Side-chain changes in a nanobody directed at a UPF0102 protein

A surface that mixes hydrocarbon with charge poses an awkward chemical problem, since a binder must cover the nonpolar groups while leaving the charged ones either solvated or suitably paired. The site studied here, on the Bacteroidota UPF0102 protein SAMN05216323_106718, was of this kind, with leucine and isoleucine lying among glutamates across strands and helices. All structures and binding effects were computed rather than measured, and the predictions may be mistaken.

Target sequence: MDARFELGKVGEAKALEFLVANHFEILETNWLHGHKELDIVARKDGLIHVVEVKTRASAYHEEPKEAVNRRKQKNIVEAADAFIVKHKLLEEVQFDIVSIVIEPVTGKMELEYIPDAFYPGL

Starting nanobody sequence: QVQLQESGGGLVQAGGSLRLSCAASEHIDDSYTLGWFRQAPGKEREFVAAILLIVDATYYADSVKGRFTISRDNAKRTQYLQMSSLKPEDTAVYYCAAKSRPSLLSPPESYDYWGQGTQVTVSS

Backbone model:
Amino acid sequence: MDARFELGKVGEAKALEFLVANHFEILETNWLHGHKELDIVARKDGLIHVVEVKTRASAYHEEPKEAVNRRKQKNIVEAADAFIVKHKLLEEVQFDIVSIVIEPVTGKMELEYIPDAFYPGL
Amino acid sequence: QVQLQESGGGLVQAGGSLRLSCAASEHIDDSYTLGWFRQAPGKEREFVAAILLIVDATYYADSVKGRFTISRDNAKRTQYLQMSSLKPEDTAVYYCAAKSRPSLLSPPESYDYWGQGTQVTVSS
């Protein structure tokens, strides 16, 4: 495995820690539907949160939000719809990003939660 | 493959307490979710409690909240279900279960490993 894969695993664990600390109910992780993957699916306050986790080794002010391009957004929405149907869930779905930036010198992690980061159907 | 074995079931009077144990055949790492289910005669197997090991967070069915506590030992080979204020409605075969990922989906089909079950009978 290369360093980016291990960084992704650390980021996902940090995201789970954040979500649980903020009273999200973790429904599923790394859920596969065909070749599409949902990183984290969680429930809070009557919503289903489909959470994409983005992790980087350096701070770059614009890229975490833009790293979920239109094609990936469409794939996430399609996988989320399949998840909702499979588990017969009735709640509205919100698509969020958890962005984690690791300082290369110190190893310090900075987490940003971006609720409602994109919207299906455009 | 992980093998699970329950123990500690038995007969208890209403209002009483009982602790179930579930021993695993090998160490369970932090990526696992551990759970308890129960099945009364003629009923479907139902969720009781779970623990997400990666964040050490516990979750309970509404019917047992405040009365039951799921836990595990430091060796991560034994999980427990502490049951108190027992009611006749708690009478069932209790199963421990596990899955190799963080997930609180409660249907039994979402769990990969199961024990053989232990009977709990609560007399009125």
């Amino acid at each position: 495995m290369d360093a980016r894969f291990e960084l992704g695993k650390v980021g996902e664990a940090k995201a789970l820690e954040f979500l649980v600390a903020n009273h999200f109910e973790i429904l599923e992780t790394n859920w596969l539907h065909g070749h599409k993957e949902l990183d984290i699916v969680a429930r809070k306050d009557g919503l289903i949160h489909v959470v994409e986790v983005k992790t980087r080794a350096s701070a770059y002010h614009e890229e975490p939000k833009e790293a979920v391009n239109r094609r990936k957004q469409k794939n996430i929405v399609e996988a989320a719809d399949a998840f909702i149907v499979k588990h017969k869930l009735l709640e509205e779905v919100q698509f969020d990003i958890v962005s984690i930036v690791i300082e290369p010198v110190t190893g310090k992690m900075e987490l940003e939660y971006i609720p409602d980061a994109f919207y299906p159907g455009l | 493959q992980v093998q699970l074995q329950e123990s500690g079931g038995g007969l208890v009077q209403a209002g009483g307490s009982l602790r179930l144990s579930c021993a695993a055949s090998e160490h369970i790492d932090d990526s696992y979710t551990l759970g308890w289910f129960r099945q009364a005669p003629g009923k479907e197997r139902e969720f009781v409690a779970a623990i997400l090991l990666i964040v050490d967070a516990t979750y309970y069915a509404d019917s047992v909240k405040g009365r039951f506590t799921i836990s595990r030992d430091n060796a991560k080979r034994t999980q427990y279900l502490q049951m108190s204020s027992l009611k006749p409605e708690d009478t069932a075969v209790y199963y421990c279960a596990a899955k190799s990922r963080p997930s609180l989906l409660s249907p039994p089909e979402s769990y990969d490993y199961w024990g053989q079950g232990t009977q709990v009978t609560v007399s009125s």

Residues were numbered sequentially along each chain, without an antibody numbering scheme. In the starting model, the binder's CDR2 loop laid Leu52 against target Ile26, Ile54 against Ala13, and Val55 against Leu16, Glu17 and Val20. Its CDR3 loop followed the target strand from Ile26 to Thr29, with binder Arg101 forming a salt bridge to Glu28. Each step made one or more changes to the binder that was best at the time, called the incumbent.

Step 1. Changing leucine 52 to valine and proline 102 to arginine was predicted to be, in a word, worse, and by a wide margin. Leu52 had rested on target Ile26, while Pro102 had lain against Leu16 and Thr29 and hydrogen bonded to the latter through its backbone. The variant had no reliable pose. A shortened side chain and a charge beside a nonpolar patch were both plausible causes, but could not be separated.

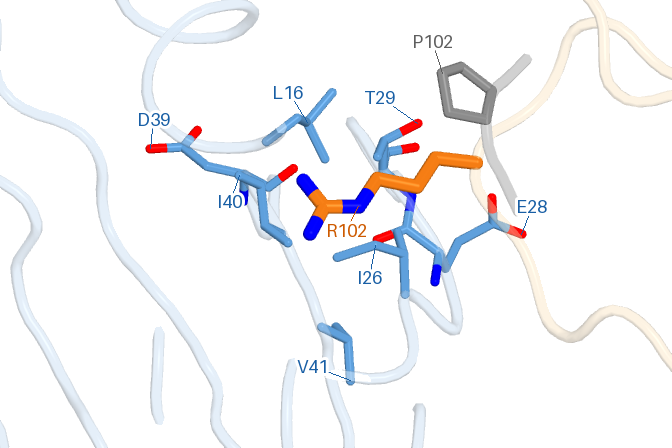
Proline 102 to arginine, overlaid on the earlier pose near target Leu16, Ile26, Glu28 and Thr29, with the old side chain gray, the new one orange and target residues blue. These views use one predicted model apiece and draw its polar contacts as dashes; only those that persist from model to model count as bonds in the text.

Step 2. With leucine 104 changed to threonine, predicted affinity rose above the incumbent's. Leu104 had packed on target Ile26 and paired its backbone with Ile26 and Leu27. Threonine gave up the Leu27 pairing but kept its hold on Ile26, and it both touched and hydrogen bonded to Glu25. Binder Ala57 also settled against target Val20. A small hydroxyl-bearing residue appeared to suit this partly polar stretch of strand, and the variant became the incumbent.

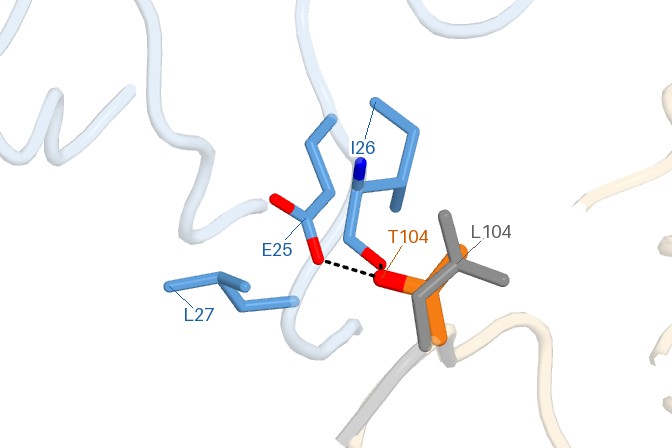
Leucine 104 to threonine beside target Glu25, Ile26 and Leu27.

Step 3. Changing proline 102 to isoleucine and threonine 104 to methionine made the binder hold the target less well in the model. Ile102 still touched target Leu16 and Thr29 but lacked the backbone bond to Thr29, and Met104 preserved the backbone pairing with Ile26 without threonine's other hydrogen bonds. In CDR2, Leu52, Val55 and Ala57 lost touch with target Ile26, Leu16 and Val20, respectively, which suggested that the disturbance had spread between loops.

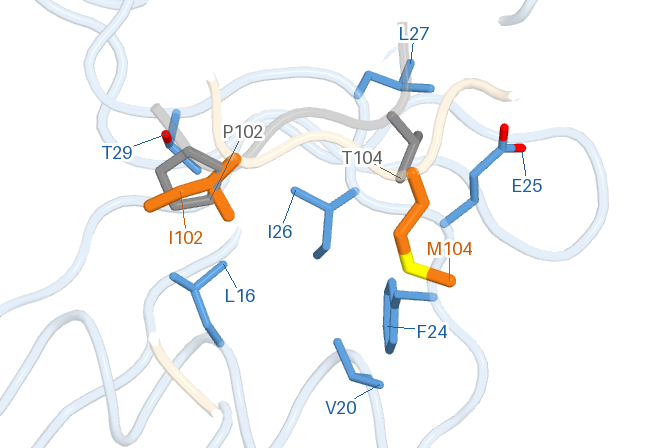
Proline 102 to isoleucine and threonine 104 to methionine near target Leu16, Glu25, Ile26 and Thr29.

Step 4. For proline 107 to arginine, the computed verdict was much worse. Pro107 had made no lasting contact with the target, yet the variant could not be placed with confidence, so the contacts offered no explanation. Proline restricts the backbone, and it may have helped to shape this version of CDR3.

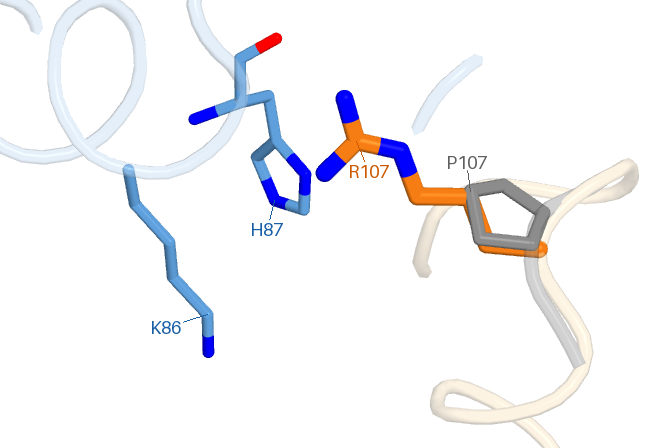
Proline 107 to arginine, overlaid on the earlier pose near target Lys86 and His87.

Step 5. The threonine 104 to methionine variant probably stayed level with the incumbent in predicted affinity. Methionine packed on target Glu25 and Ile26 and kept the backbone pairing with Ile26, although the bond to Glu25 disappeared, as did the contacts of binder Ala57 with Val20 and binder Leu105 with His87. Its larger nonpolar surface may have offset these losses. The result implicated Ile102, alone or with Met104, in the decline at step 3. Threonine was retained.

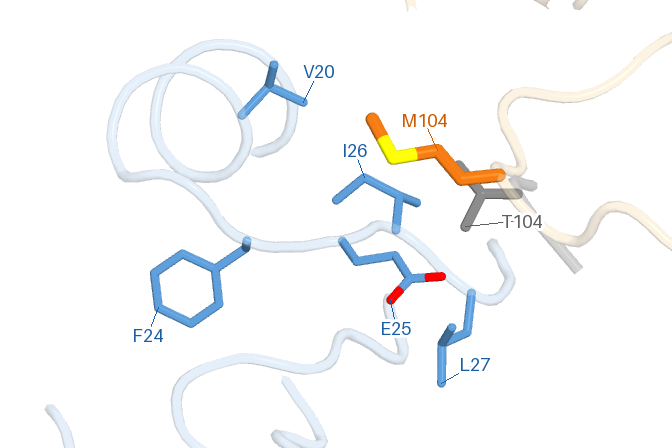
Threonine 104 to methionine beside target Phe24, Glu25, Ile26 and Leu27.

Step 6. Changing proline 102 to isoleucine and leucine 105 to proline left the binder far weaker, according to the prediction. Leu105 had spanned target Leu27 and Glu28 on the strand and Phe83 and His87 on a helix, and Pro102 had secured Thr29. No dependable pose remained. Relocating a proline would alter the shapes open to the loop, which may have compounded the loss of leucine's reach.

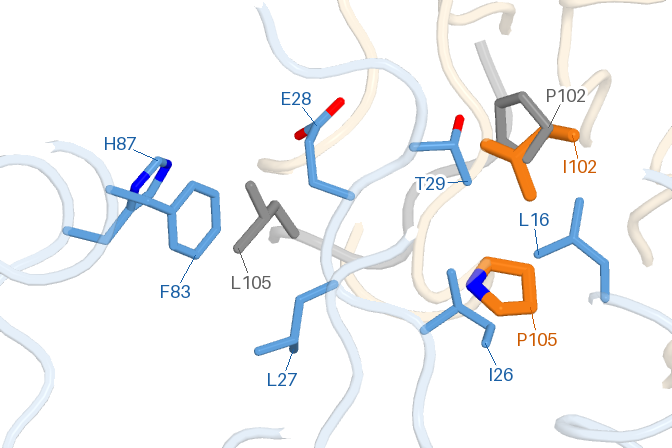
Proline 102 to isoleucine and leucine 105 to proline near target Leu27, Thr29, Phe83 and His87.

Step 7. Arginine 101 to threonine, serine 103 to threonine and threonine 104 to asparagine were together judged much worse in the calculation. The original residues had supplied the salt bridge to target Glu28 and hydrogen bonds to the Leu27 backbone and to Glu25. Threonine could not replace arginine's charge, but without a credible pose the loss could not be assigned to any one change.

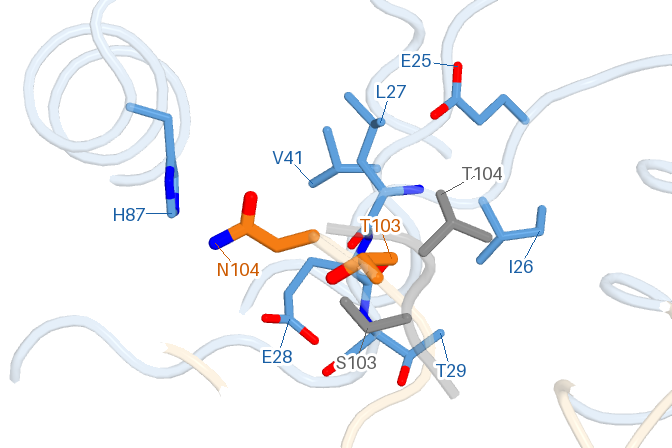
Serine 103 to threonine and threonine 104 to asparagine, overlaid on the earlier pose along target Glu25 to Thr29.

Step 8. On changing serine 106 to arginine, expected affinity sank far below the incumbent's. Ser106 had no persistent partner on the target, and the variant's placement was uncertain. The contacts did not account for this result, but an added positive charge was evidently no guarantee of a gain at an acidic site.

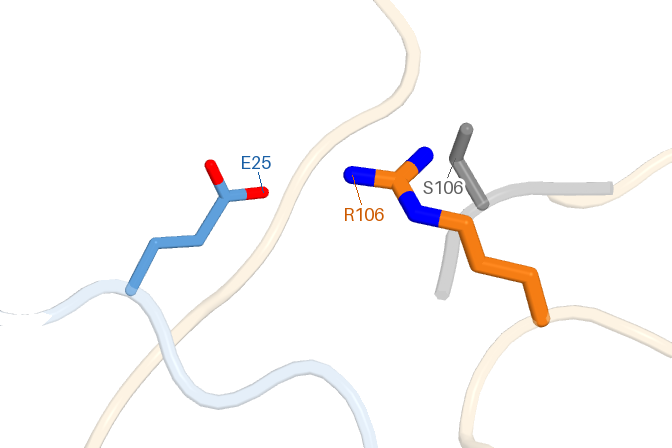
Serine 106 to arginine with target Glu25.

Step 9. Changing threonine 104 to aspartate made the modelled binding much poorer, and no trustworthy pose emerged. Threonine had hydrogen bonded to target Glu25, so aspartate would have set one carboxylate beside another. Repulsion was a reasonable inference, since uncharged leucine, threonine and methionine had all been accommodated here.

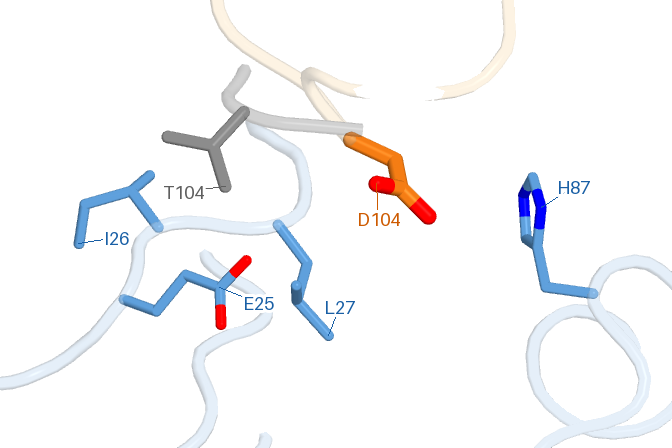
Threonine 104 to aspartate, overlaid on the earlier pose near target Glu25, Ile26 and Leu27.

Step 10. The prediction for proline 102 to isoleucine with serine 106 to arginine was, in short, far worse. Pro102 had engaged target Leu16 and Thr29, whereas Ser106 had no steady contact, and the new complex was too uncertain to interpret. Isoleucine thus did not rescue the arginine of step 8.

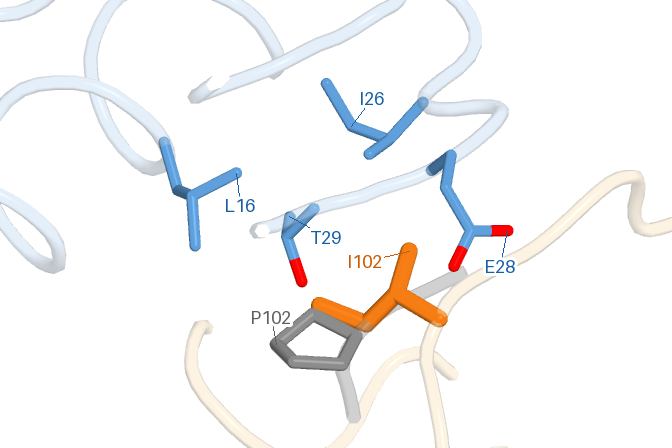
Proline 102 to isoleucine near target Leu16, Ile26, Glu28 and Thr29.

Step 11. With leucine 52 changed to glycine, arginine 101 to histidine and serine 103 to threonine, computed affinity fell well beneath the incumbent's. Glycine removed the side chain that had covered target Ile26, mostly neutral histidine was a poor substitute opposite Glu28, and threonine added a branch where serine had bonded to the Leu27 backbone. Any of these might have cost the binder its defined pose.

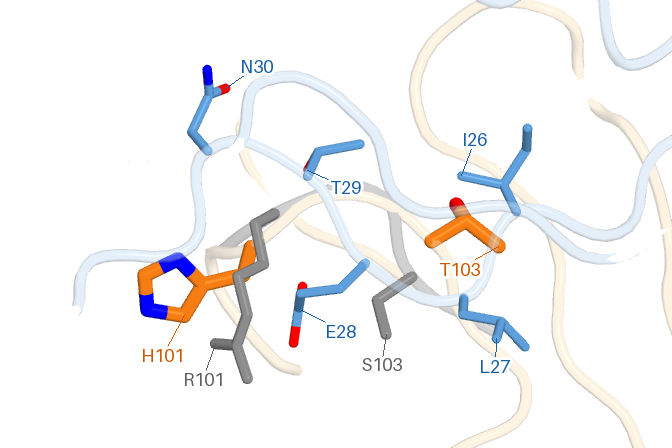
Arginine 101 to histidine and serine 103 to threonine, overlaid on the earlier pose along target Ile26 to Asn30.

Step 12. Changing valine 55 to isoleucine and tyrosine 59 to isoleucine weakened predicted binding. Ile55 extended valine's packing on target Leu16 and Glu17 to Ala13 and Val20, while Ile59 lost tyrosine's glancing contact with Val20, Phe24 and Ile26. Binder Leu52, Ala57 and Ser103 also ceased to pack on Ile26, Val20 and Glu28, respectively. Broader coverage of the helix apparently did not repay the losses around it.

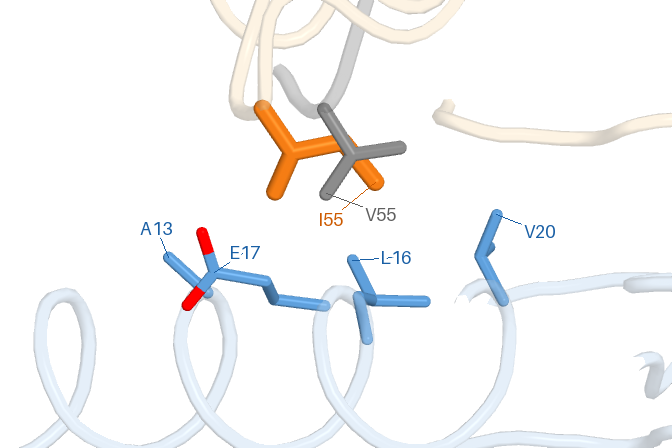
Valine 55 to isoleucine against target Ala13, Leu16, Glu17 and Val20.

Step 13. Aspartate 30 to serine, proline 102 to leucine and threonine 104 to alanine were, taken together, far worse by the model's estimate. Asp30, in CDR1, had no stable target contact. The other changes removed the ring lying on target Leu16 and Thr29 and the hydroxyl beside Glu25, but no convincing pose was available to show which mattered.

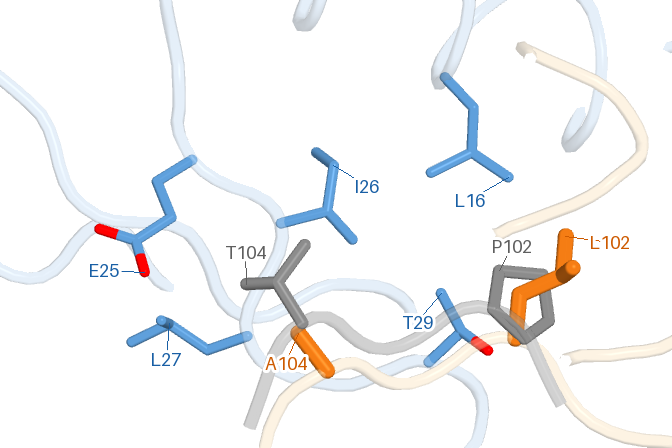
Proline 102 to leucine and threonine 104 to alanine near target Leu16, Glu25, Ile26 and Thr29.

Step 14. The variant combining threonine 104 to methionine with serine 106 to arginine rose above the incumbent in predicted affinity. Met104 behaved as in step 5, lying on target Glu25 and Ile26 without threonine's bond to Glu25, and the same Val20 and His87 contacts were lost. Arg106, like serine, found no steady partner. Separately, these changes had been neutral and strongly unfavorable, so the gain belonged to the pair, although the contacts did not reveal why. Both were carried forward.

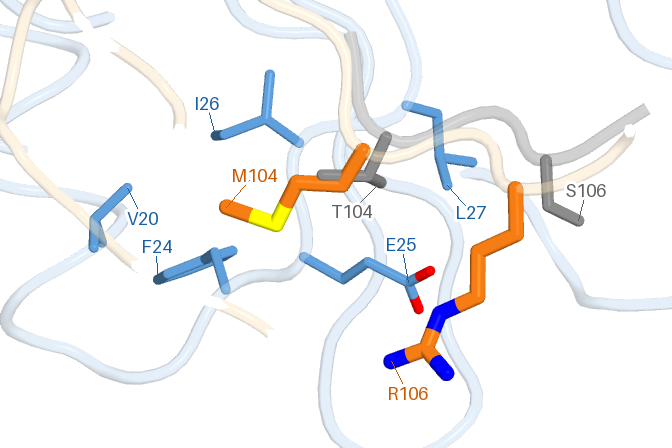
Threonine 104 to methionine and serine 106 to arginine near target Phe24, Glu25, Ile26 and Leu27.

Step 15. Changing alanine 57 to valine, arginine 101 to glutamine and leucine 105 to tyrosine made the binder a poorer partner in the model. Val57 pressed more fully on target Val20, and binder Ile54 reached Leu16. However, Gln101 only grazed Glu28 and Thr29, forfeiting the salt bridge, Tyr105 met His87 in place of Leu27 and Glu28, and binder Ser103 no longer packed on Glu28. The loosened grip on the strand probably outweighed the new helix contacts.

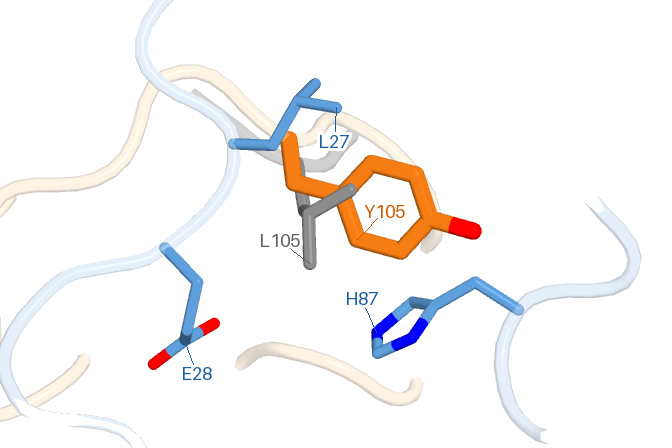
Leucine 105 to tyrosine near target Leu27, Glu28 and His87.

Step 16. Proline 102 to isoleucine, leucine 105 to proline and proline 107 to arginine were jointly predicted to be much better. Ile102 exchanged target Leu16 for Ile26, kept Thr29 and paired with its backbone, using an amide hydrogen that proline lacks or its own carbonyl. Pro105 retained Leu27 but left Glu28, and Arg107, at a formerly idle position, lay against His87 and bonded to its backbone. Binder Tyr59 engaged Glu25 and the Ile26 backbone, Ala57 regained Val20, and Arg106 now formed a salt bridge with Glu25. Binder Ile54 lost Ala13, Arg101 its packing on Glu28, and Ser103 its bond to Leu27. Because these changes had fared badly in steps 4 and 6, the loop seemed to have found a new fit that depended on their combination, perhaps with Met104 and Arg106. This variant became the incumbent.

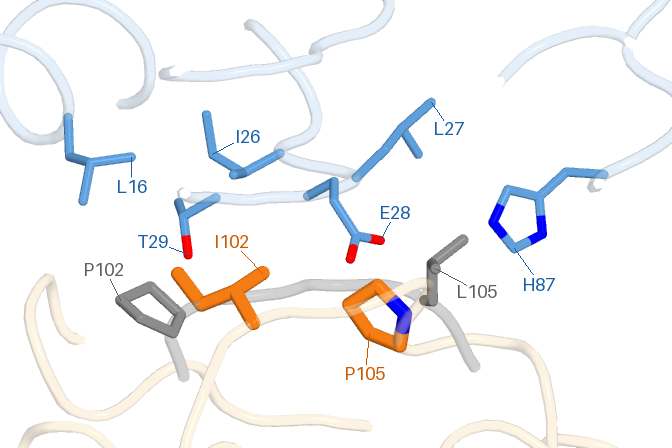
Proline 102 to isoleucine and leucine 105 to proline near target Ile26, Leu27, Thr29 and His87.

Step 17. With leucine 52 changed to phenylalanine, serine 103 to arginine and arginine 106 to lysine, expected affinity dropped far below the incumbent's. Phe52 still covered target Ile26, and Lys106 kept the salt bridge to Glu25. Arg103 replaced serine's hydrogen bond to Glu28 with a salt bridge and bonded to the Thr29 backbone, but binder Arg101 lost those very interactions, and Val55 left Val20. The new arginine appeared to have displaced the old one, though its share of the decline was not isolated.

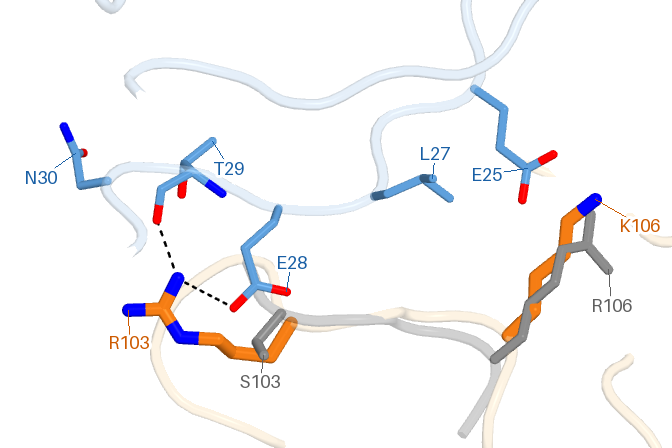
Serine 103 to arginine and arginine 106 to lysine near target Glu25, Glu28 and Thr29.

Step 18. Changing isoleucine 54 to proline, tyrosine 59 to leucine and arginine 101 to asparagine greatly impaired predicted binding and left the pose unresolved. These positions had provided packing on target Leu16 and Glu25, hydrogen bonds to the Ile26 and Thr29 backbone, and the salt bridge to Glu28. Leucine lacked tyrosine's hydroxyl and asparagine lacked arginine's charge and reach, so several supports were probably removed at once.

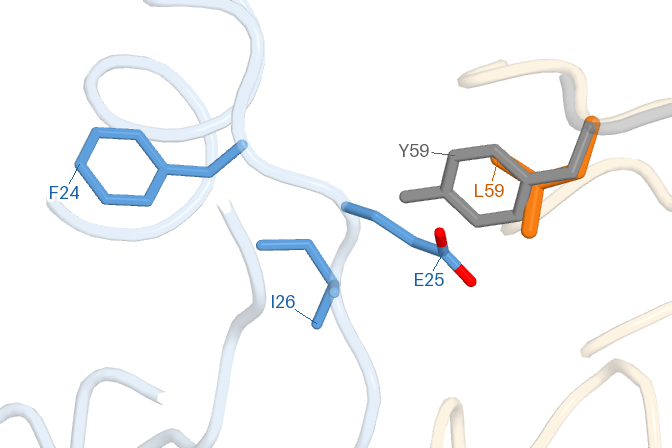
Tyrosine 59 to leucine, overlaid on the earlier pose near target Phe24, Glu25 and Ile26.

The best design overall came from step 16 and differed from the start by Ile102, Met104, Pro105, Arg106 and Arg107. It was predicted to bind far better than the starting nanobody, with a confidently modelled interface.

Final nanobody sequence: QVQLQESGGGLVQAGGSLRLSCAASEHIDDSYTLGWFRQAPGKEREFVAAILLIVDATYYADSVKGRFTISRDNAKRTQYLQMSSLKPEDTAVYYCAAKSRISMPRRPESYDYWGQGTQVTVSS

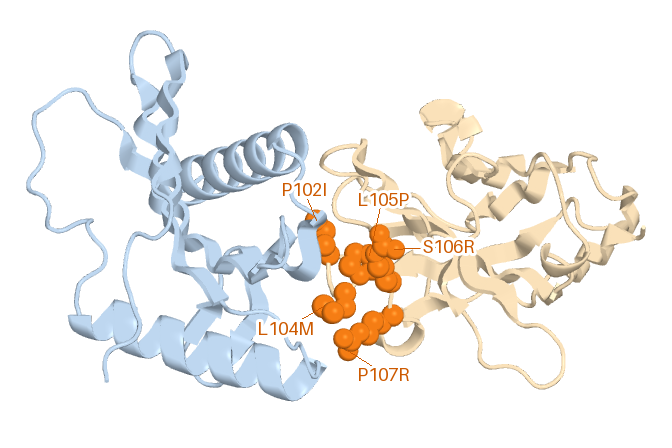
The final complex, with the target pale blue, the binder pale orange and side chains that differ from the start as orange spheres.

The predictions favored a CDR3 that followed the target strand from Glu25 to Thr29. Binder Ile102 and Met104 paired their backbones with Thr29 and Leu27, and their nonpolar side chains, with Pro105, covered Ile26, Leu27 and His87. Arginines at binder positions 101 and 106 met target Glu28 and Glu25, small polar Ser103 also bonded to Glu28, and Arg107 reached the His87 backbone. In CDR2, the preferred arrangement kept Leu52 on target Ile26, the modest aliphatic residues Ile54, Val55 and Ala57 on the helix from Leu16 to Val20, and Tyr59 beside Glu25 and Ile26.

The calculations argued against an acid at binder position 104 and, less directly because other changes accompanied them, against replacing Arg101, Leu52 or Tyr59 or adding a competing arginine at 103. Above all, they favored treating CDR3 as a unit, since residues that were unfavorable in one version of the loop belonged to the best combination in another.